Designing a minibinder against a bacterial HMA domain

A methionine lies on a helix of this bacterial HMA domain-containing protein, its greasy side chain bordered by acidic ones. Small residues line the start of that helix, and a nearby loop carries a tyrosine. A 77-residue minibinder meets this surface with its second and fourth helices.

Target sequence: MAIKPMLFWLIHCSSMTKTYKVSGMDCASCATLIEMDLEDAGIDASCSYSKETLEIESDHDIKKVKEIVKKAGYNIA

Starting binder: SMIKDEFDRYLDEARKNPKEKADIIDKGVTTAIRRVRAVGDKALAKEVKKYVVDRLKDVIPEKEVQGFKAVLDKFLP

Structure prediction before any mutation:
Amino acid sequence: MAIKPMLFWLIHCSSMTKTYKVSGMDCASCATLIEMDLEDAGIDASCSYSKETLEIESDHDIKKVKEIVKKAGYNIA
Amino acid sequence: SMIKDEFDRYLDEARKNPKEKADIIDKGVTTAIRRVRAVGDKALAKEVKKYVVDRLKDVIPEKEVQGFKAVLDKFLP
Repeated sequence: MAIKPMLFWLIHCSSMTKTYKVSGMDCASCATLIEMDLEDAGIDASCSYSKETLEIESDHDIKKVKEIVKKAGYNIA
Repeated sequence: SMIKDEFDRYLDEARKNPKEKADIIDKGVTTAIRRVRAVGDKALAKEVKKYVVDRLKDVIPEKEVQGFKAVLDKFLP
């Protein structure tokens, strides 16, 4: 019975990494602010100031992510 | 303390990698916030906030230090 390996594969595939371009980060602390605001909302994300990117490895509501980032003063392209 | 020593190591890495300096400092600060939150001690939070701000004064411009101070004050007591 190989059900567990197939279920694991399906769950793993649904958790694809998404990378977004973030504009308006004009300060070194911007990435920290975005990461911690998202973490407080239950979204594990990695924000890079030098790359101008936000990377999220889990399923997430992009509308909620955009709202949080915009309220922090930045934009997802 | 272990949290302060860890932050110092991030600053040493930032000095060695100037192209990645902002990203390394961002990671150092988010790591310090997460470590302090895991302990849940308000006195430790105040101690670590002061240490991080004071260390950053020697590494980045004052405007950027104030940005990190605002973030630390937002996420730590």

All structures and binding effects here are computed, not measured. Substitutions are always in the binder, and each mutant is made from and compared with the parent, the best design so far.

Problem: Is the F68I mutant a stronger binder than the starting design?

Solution: No, it is predicted to be weaker. On binder helix 4, Phe68 rests against target Ala28 and Ser29. Isoleucine keeps only Ser29, suggesting that the smaller, branched side chain cannot cover the same patch.

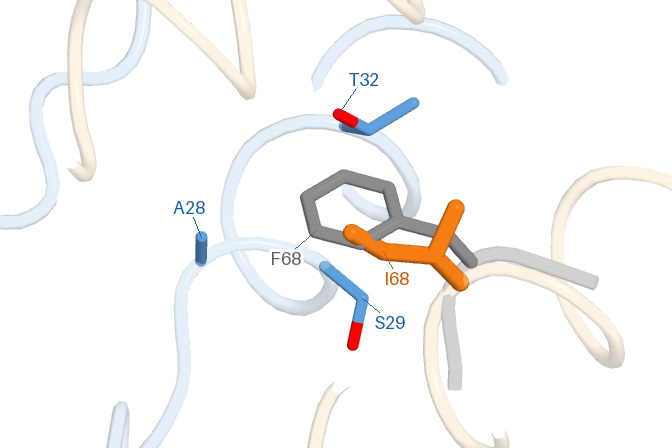
F68I beside target Ala28, Ser29 and Thr32, with the old side chain gray, the new one orange and target residues blue. Each close-up shows one of several predicted models, with close polar atoms joined by dashes; some don't hold up in repeat predictions, and the text doesn't count them.

Problem: What happens to binding with D26L/R34K?

Solution: Predicted binding improves, and this mutant becomes the parent. On binder helix 2, Asp26 hydrogen-bonds to target Thr32, whereas leucine nestles against Ala28, Ala31 and Tyr49 and bonds to Thr32 through its own backbone. Binder Lys34 keeps arginine's salt bridge to target Glu39, drops the one to Glu35 and leans on Met36. Covering nonpolar surface plausibly helps, though neither substitution is tested alone.

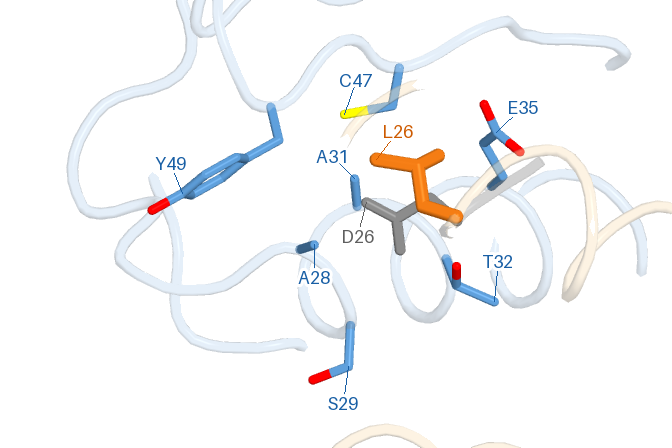
D26L among target Ala28, Ala31, Thr32 and Tyr49.

Problem: Does D23N/I33L reduce the binder's hold on the target?

Solution: Yes, the modelled hold is reduced. Asp23, on binder helix 2, hydrogen-bonds to target Ser48, Ser50 and the backbone of Tyr49 and Ser50. Neutral asparagine loses Ser48, while binder Leu33 touches target Met36 as isoleucine does. The missing charge may matter, but either substitution could contribute.

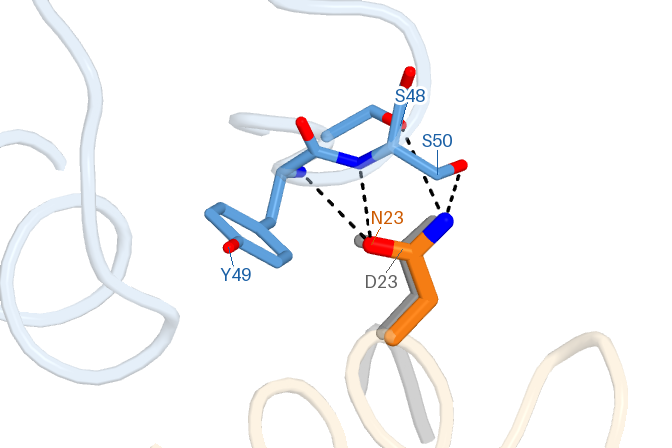
D23N beside target Ser48, Tyr49 and Ser50.

Problem: Where does F68W stand relative to the parent?

Solution: Behind it in predicted binding. Tryptophan keeps phenylalanine's contacts and adds target Thr32, but binder Leu26 loses its contact with target Ala28 and its bond to Thr32. The larger ring may crowd its neighbor.

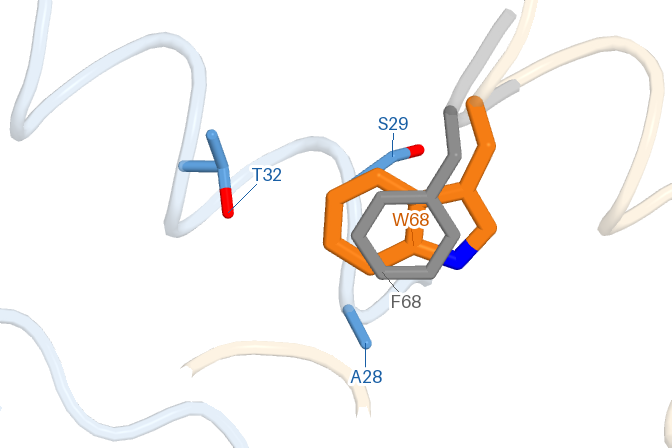
F68W with target Ala28, Ser29 and Thr32.

Problem: Does R37P undermine what the parent does well?

Solution: Yes, predicted binding falls sharply. Binder Arg37 lies against target Met36 and forms a salt bridge with Asp40. Proline makes no lasting contact and, lacking a backbone amide hydrogen, probably disturbs helix 2 as well.

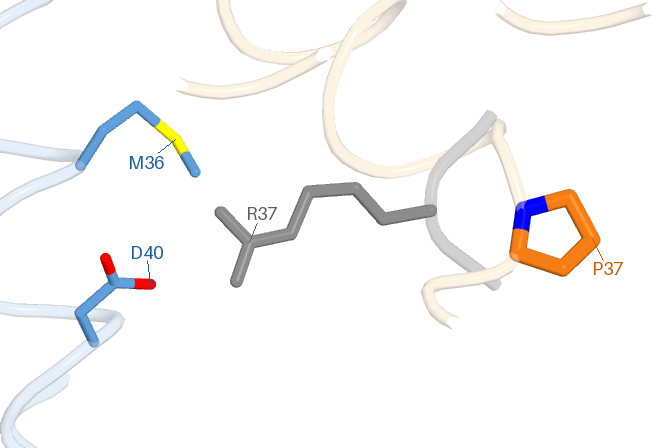
R37P near target Met36 and Asp40.

Problem: Does F68R/V71M weaken the interaction?

Solution: Yes, the computed interaction is far weaker. Arginine gives up the phenylalanine's packing against target Ala28 and Ser29. Binder Val71 touches target Ser29, Thr32 and Leu33, but methionine keeps only Leu33. The whole binder shifts and loses contacts at target Ser48 and Tyr49, suggesting that these long side chains fit poorly together here.

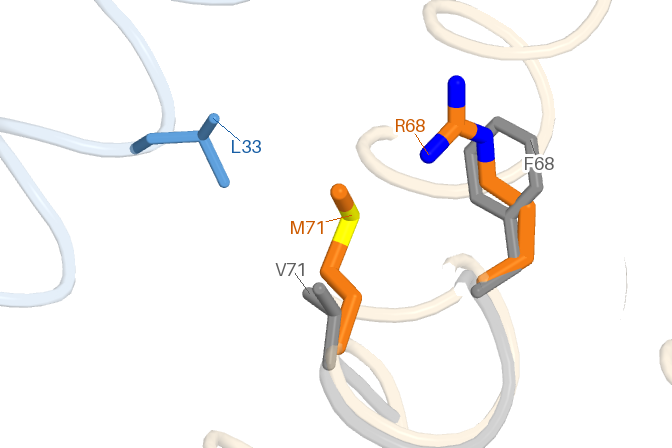
F68R/V71M near target Leu33, with the old binder laid onto the new pose.

Problem: Is T30Y/R37Q a stronger binder than the parent?

Solution: No, it is predicted to be much weaker. Binder Thr30 hydrogen-bonds to target Thr32 and Glu35, while tyrosine bonds to Glu39 instead. Binder Gln37 only grazes target Met36 and loses the Asp40 salt bridge. That loss echoes R37P, although the bulky tyrosine may share the blame.

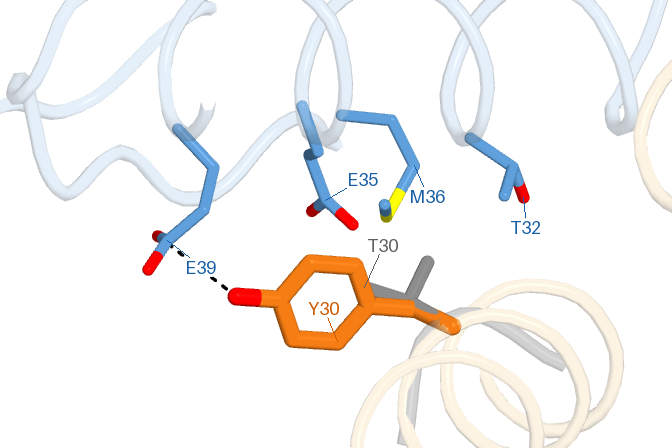
T30Y among target Thr32, Glu35, Met36 and Glu39.

Problem: What happens to binding with L26M?

Solution: It gets weaker in the prediction. Methionine retains target Ala28 and Ala31 but misses Tyr49, and binder Thr30 parts from target Glu35. Branched leucine seems to fill this spot better than a flexible, straight chain.

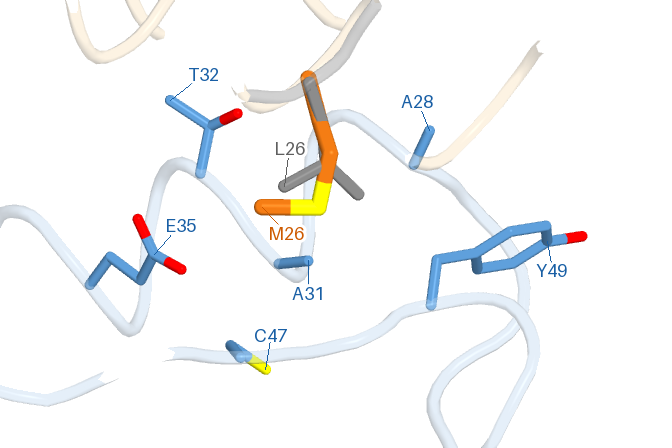
L26M with target Ala28, Ala31, Glu35 and Tyr49.

Problem: Does L26Y loosen the binder's hold?

Solution: Yes, the predicted hold is greatly reduced. Tyrosine keeps leucine's partners and adds a hydrogen bond to the backbone of target Cys47. However, binder Asp23 and Thr30 lose their bonds to target Ser48 and Glu35, respectively. Making room for the ring may cost more than its new contact repays.

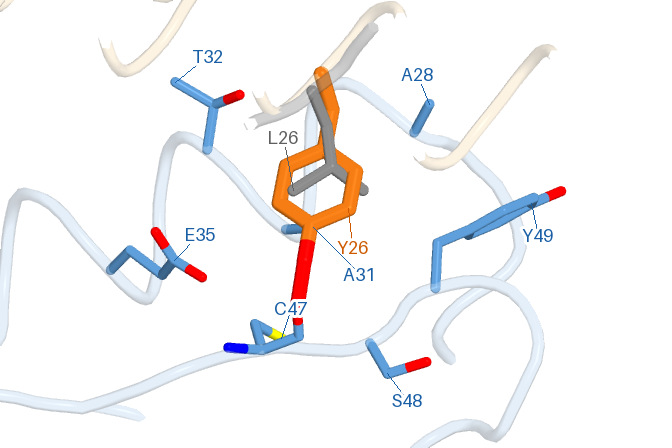
L26Y among target Ala28, Ala31, Cys47 and Tyr49.

Problem: Where does V29N stand against the parent?

Solution: Ahead in predicted binding, so it joins D26L/R34K in the new parent. On binder helix 2, both valine and asparagine merely brush target Thr32, and binder Thr30 loses its hydrogen bond to that residue. The contacts do not explain the gain.

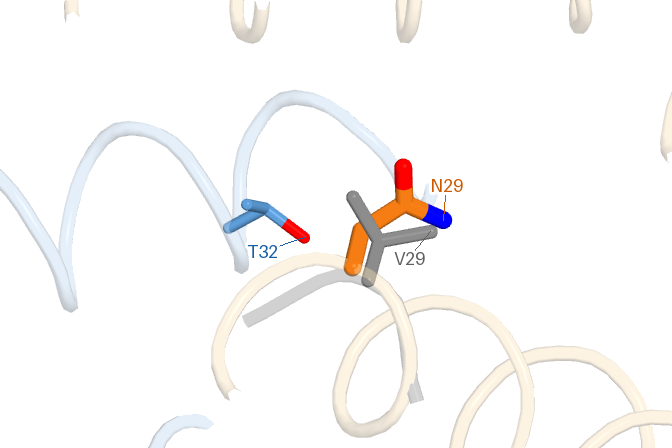
V29N beside target Thr32.

Problem: Does L26F/F68M undermine the parent's fit?

Solution: Yes, modelled binding is far worse. Binder Phe26 reaches target Cys47 and Ser48 but loses Tyr49, while binder Met68 trades target Ala28 for Thr32. The effects cannot be separated, but both substitutions resemble earlier setbacks: a ring at binder position 26 and the removal of Phe68.

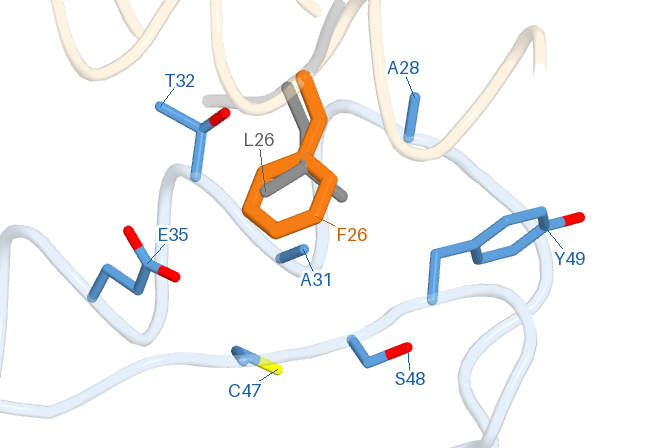
L26F with target Ala28, Ala31, Cys47, Ser48 and Tyr49.

Problem: Does D23E weaken the interaction?

Solution: Yes, the predicted interaction weakens greatly. Glutamate keeps the charge and the same hydrogen-bond partners, target Ser48, Tyr49 and Ser50, while binder Thr30 switches its bond from target Glu35 to Thr32. The extra carbon may strain the fit, but the contacts alone hardly account for so large a drop.

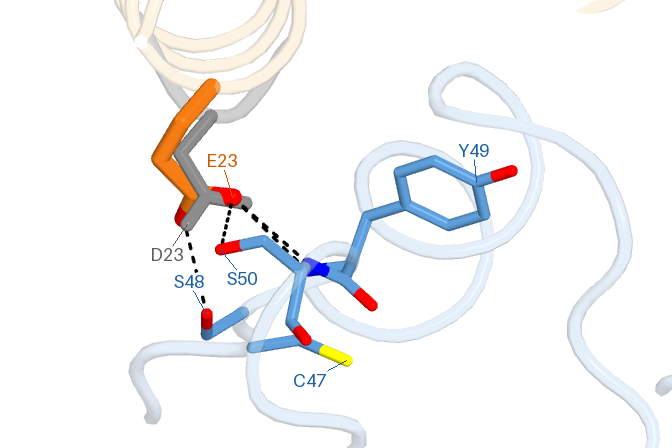
D23E beside target Ser48, Tyr49 and Ser50.

Problem: Does N29V/A38K bind more strongly than the parent?

Solution: No, it is expected to bind more weakly. The restored valine scarcely meets target Thr32, and neither alanine nor lysine at binder position 38 makes a stable contact. Binder Lys34 loses its salt bridge to target Glu39, and binder Thr30 its bond to target Glu35. The result fits the earlier benefit of asparagine, though A38K may contribute.

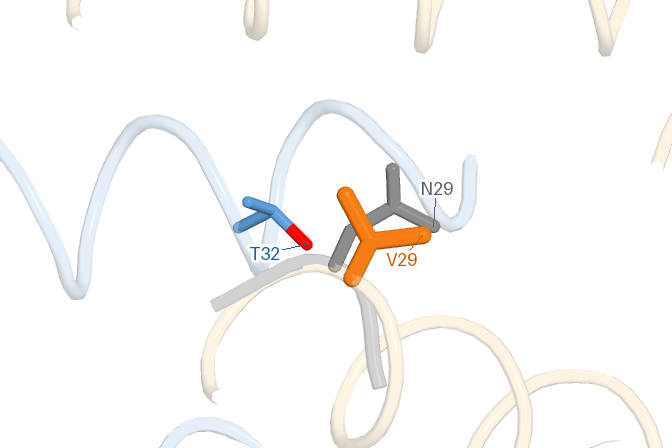
N29V beside target Thr32.

Problem: What happens to binding with L26N?

Solution: Computed binding weakens. Asparagine hydrogen-bonds to target Thr32 and the backbone of Ala28, but gives up leucine's packing against Ala28 and Tyr49. New polar bonds apparently do not make up for the lost nonpolar cover.

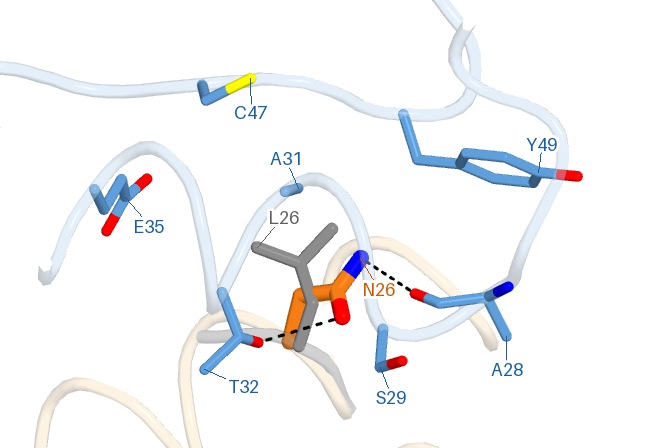
L26N among target Ala28, Ala31, Thr32 and Tyr49.

Problem: Does K34R/F75Y reduce the binder's hold?

Solution: Yes, the modelled hold is much reduced. Binder Arg34 pairs with target Glu35 and Glu39 but leaves Met36. On helix 4, binder Phe75 lies across target Leu33, Met36, Asp37 and Asp40; tyrosine packs against only the first two and hydrogen-bonds to Asp37. Lost packing at either position could be responsible.

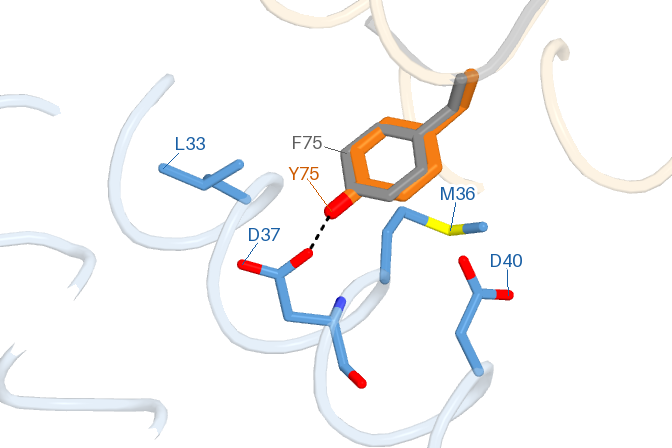
F75Y with target Leu33, Met36, Asp37 and Asp40.

Problem: Where does D23G/T30H stand relative to the parent?

Solution: Far behind in predicted binding. The mutant cannot be placed reliably on the target, so its contacts are unknown. Glycine removes the side chain that bonds to target Ser48, Tyr49 and Ser50, and histidine adds bulk where threonine meets target Glu35. Either might unseat the binder.

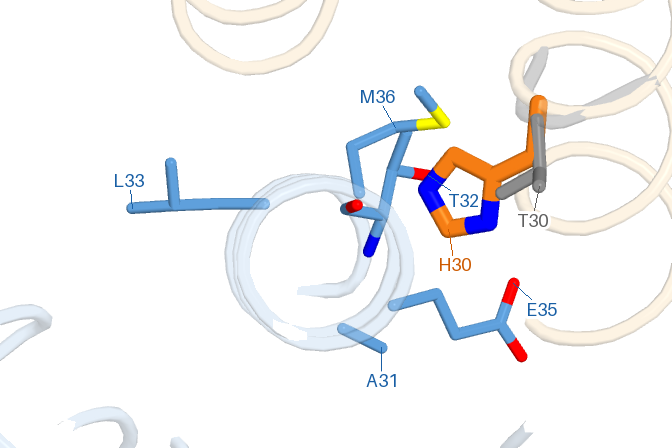
T30H near target Thr32, Glu35 and Met36, with the mutant laid onto the parent's pose.

Problem: Does D23H/F75V undermine what the parent achieves?

Solution: Yes, predicted binding is far poorer, again with no trustworthy arrangement of the complex. Histidine lacks the carboxylate that grips the target's loop, and valine is probably too short to span target Leu33 to Asp40. Both ends of the interface may suffer at once.

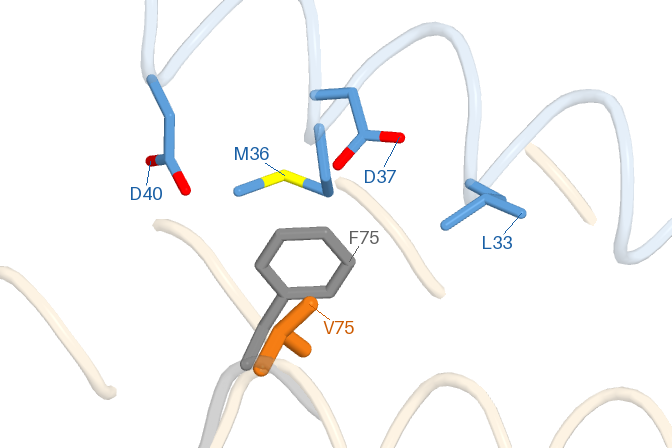
F75V near target Leu33, Met36, Asp37 and Asp40, with the mutant laid onto the parent's pose.

The best design overall is D26L/V29N/R34K. It is predicted to bind far better than the starting design, and its interface is modelled with confidence.

Final binder: SMIKDEFDRYLDEARKNPKEKADIILKGNTTAIKRVRAVGDKALAKEVKKYVVDRLKDVIPEKEVQGFKAVLDKFLP

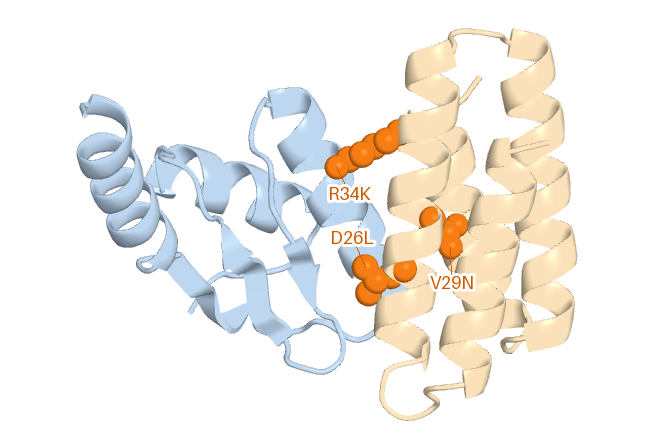
The final complex, with the target pale blue, the binder pale orange and side chains that differ from the start as orange spheres.

The predictions favor a short acid, binder Asp23, against target Ser48, Tyr49 and Ser50, and a medium-sized, branched hydrophobe, binder Leu26, over target Ala28, Ala31 and Tyr49. They also prefer asparagine to valine at binder position 29, for reasons that remain unclear.

Along the target's acidic edge, the favored design pairs binder Lys27, Lys34, Arg37 and Lys74 with target Glu35, Glu39, Asp40 and Asp37, respectively, while the binder's small, polar Thr30 also bonds to Glu35. Binder Ile33, Phe68, Val71 and Phe75 provide nonpolar cover from target Ala28 to beyond Met36. Of this group, only Arg37 and Phe68 are tested singly.

The predictions argue against lengthening the acid at binder position 23, putting aromatic or polar residues at 26, placing proline at 37, or exchanging Phe68 for something smaller or larger. This target appears to reward side chains of closely matched size, since an added contact often comes at the expense of a neighbor's.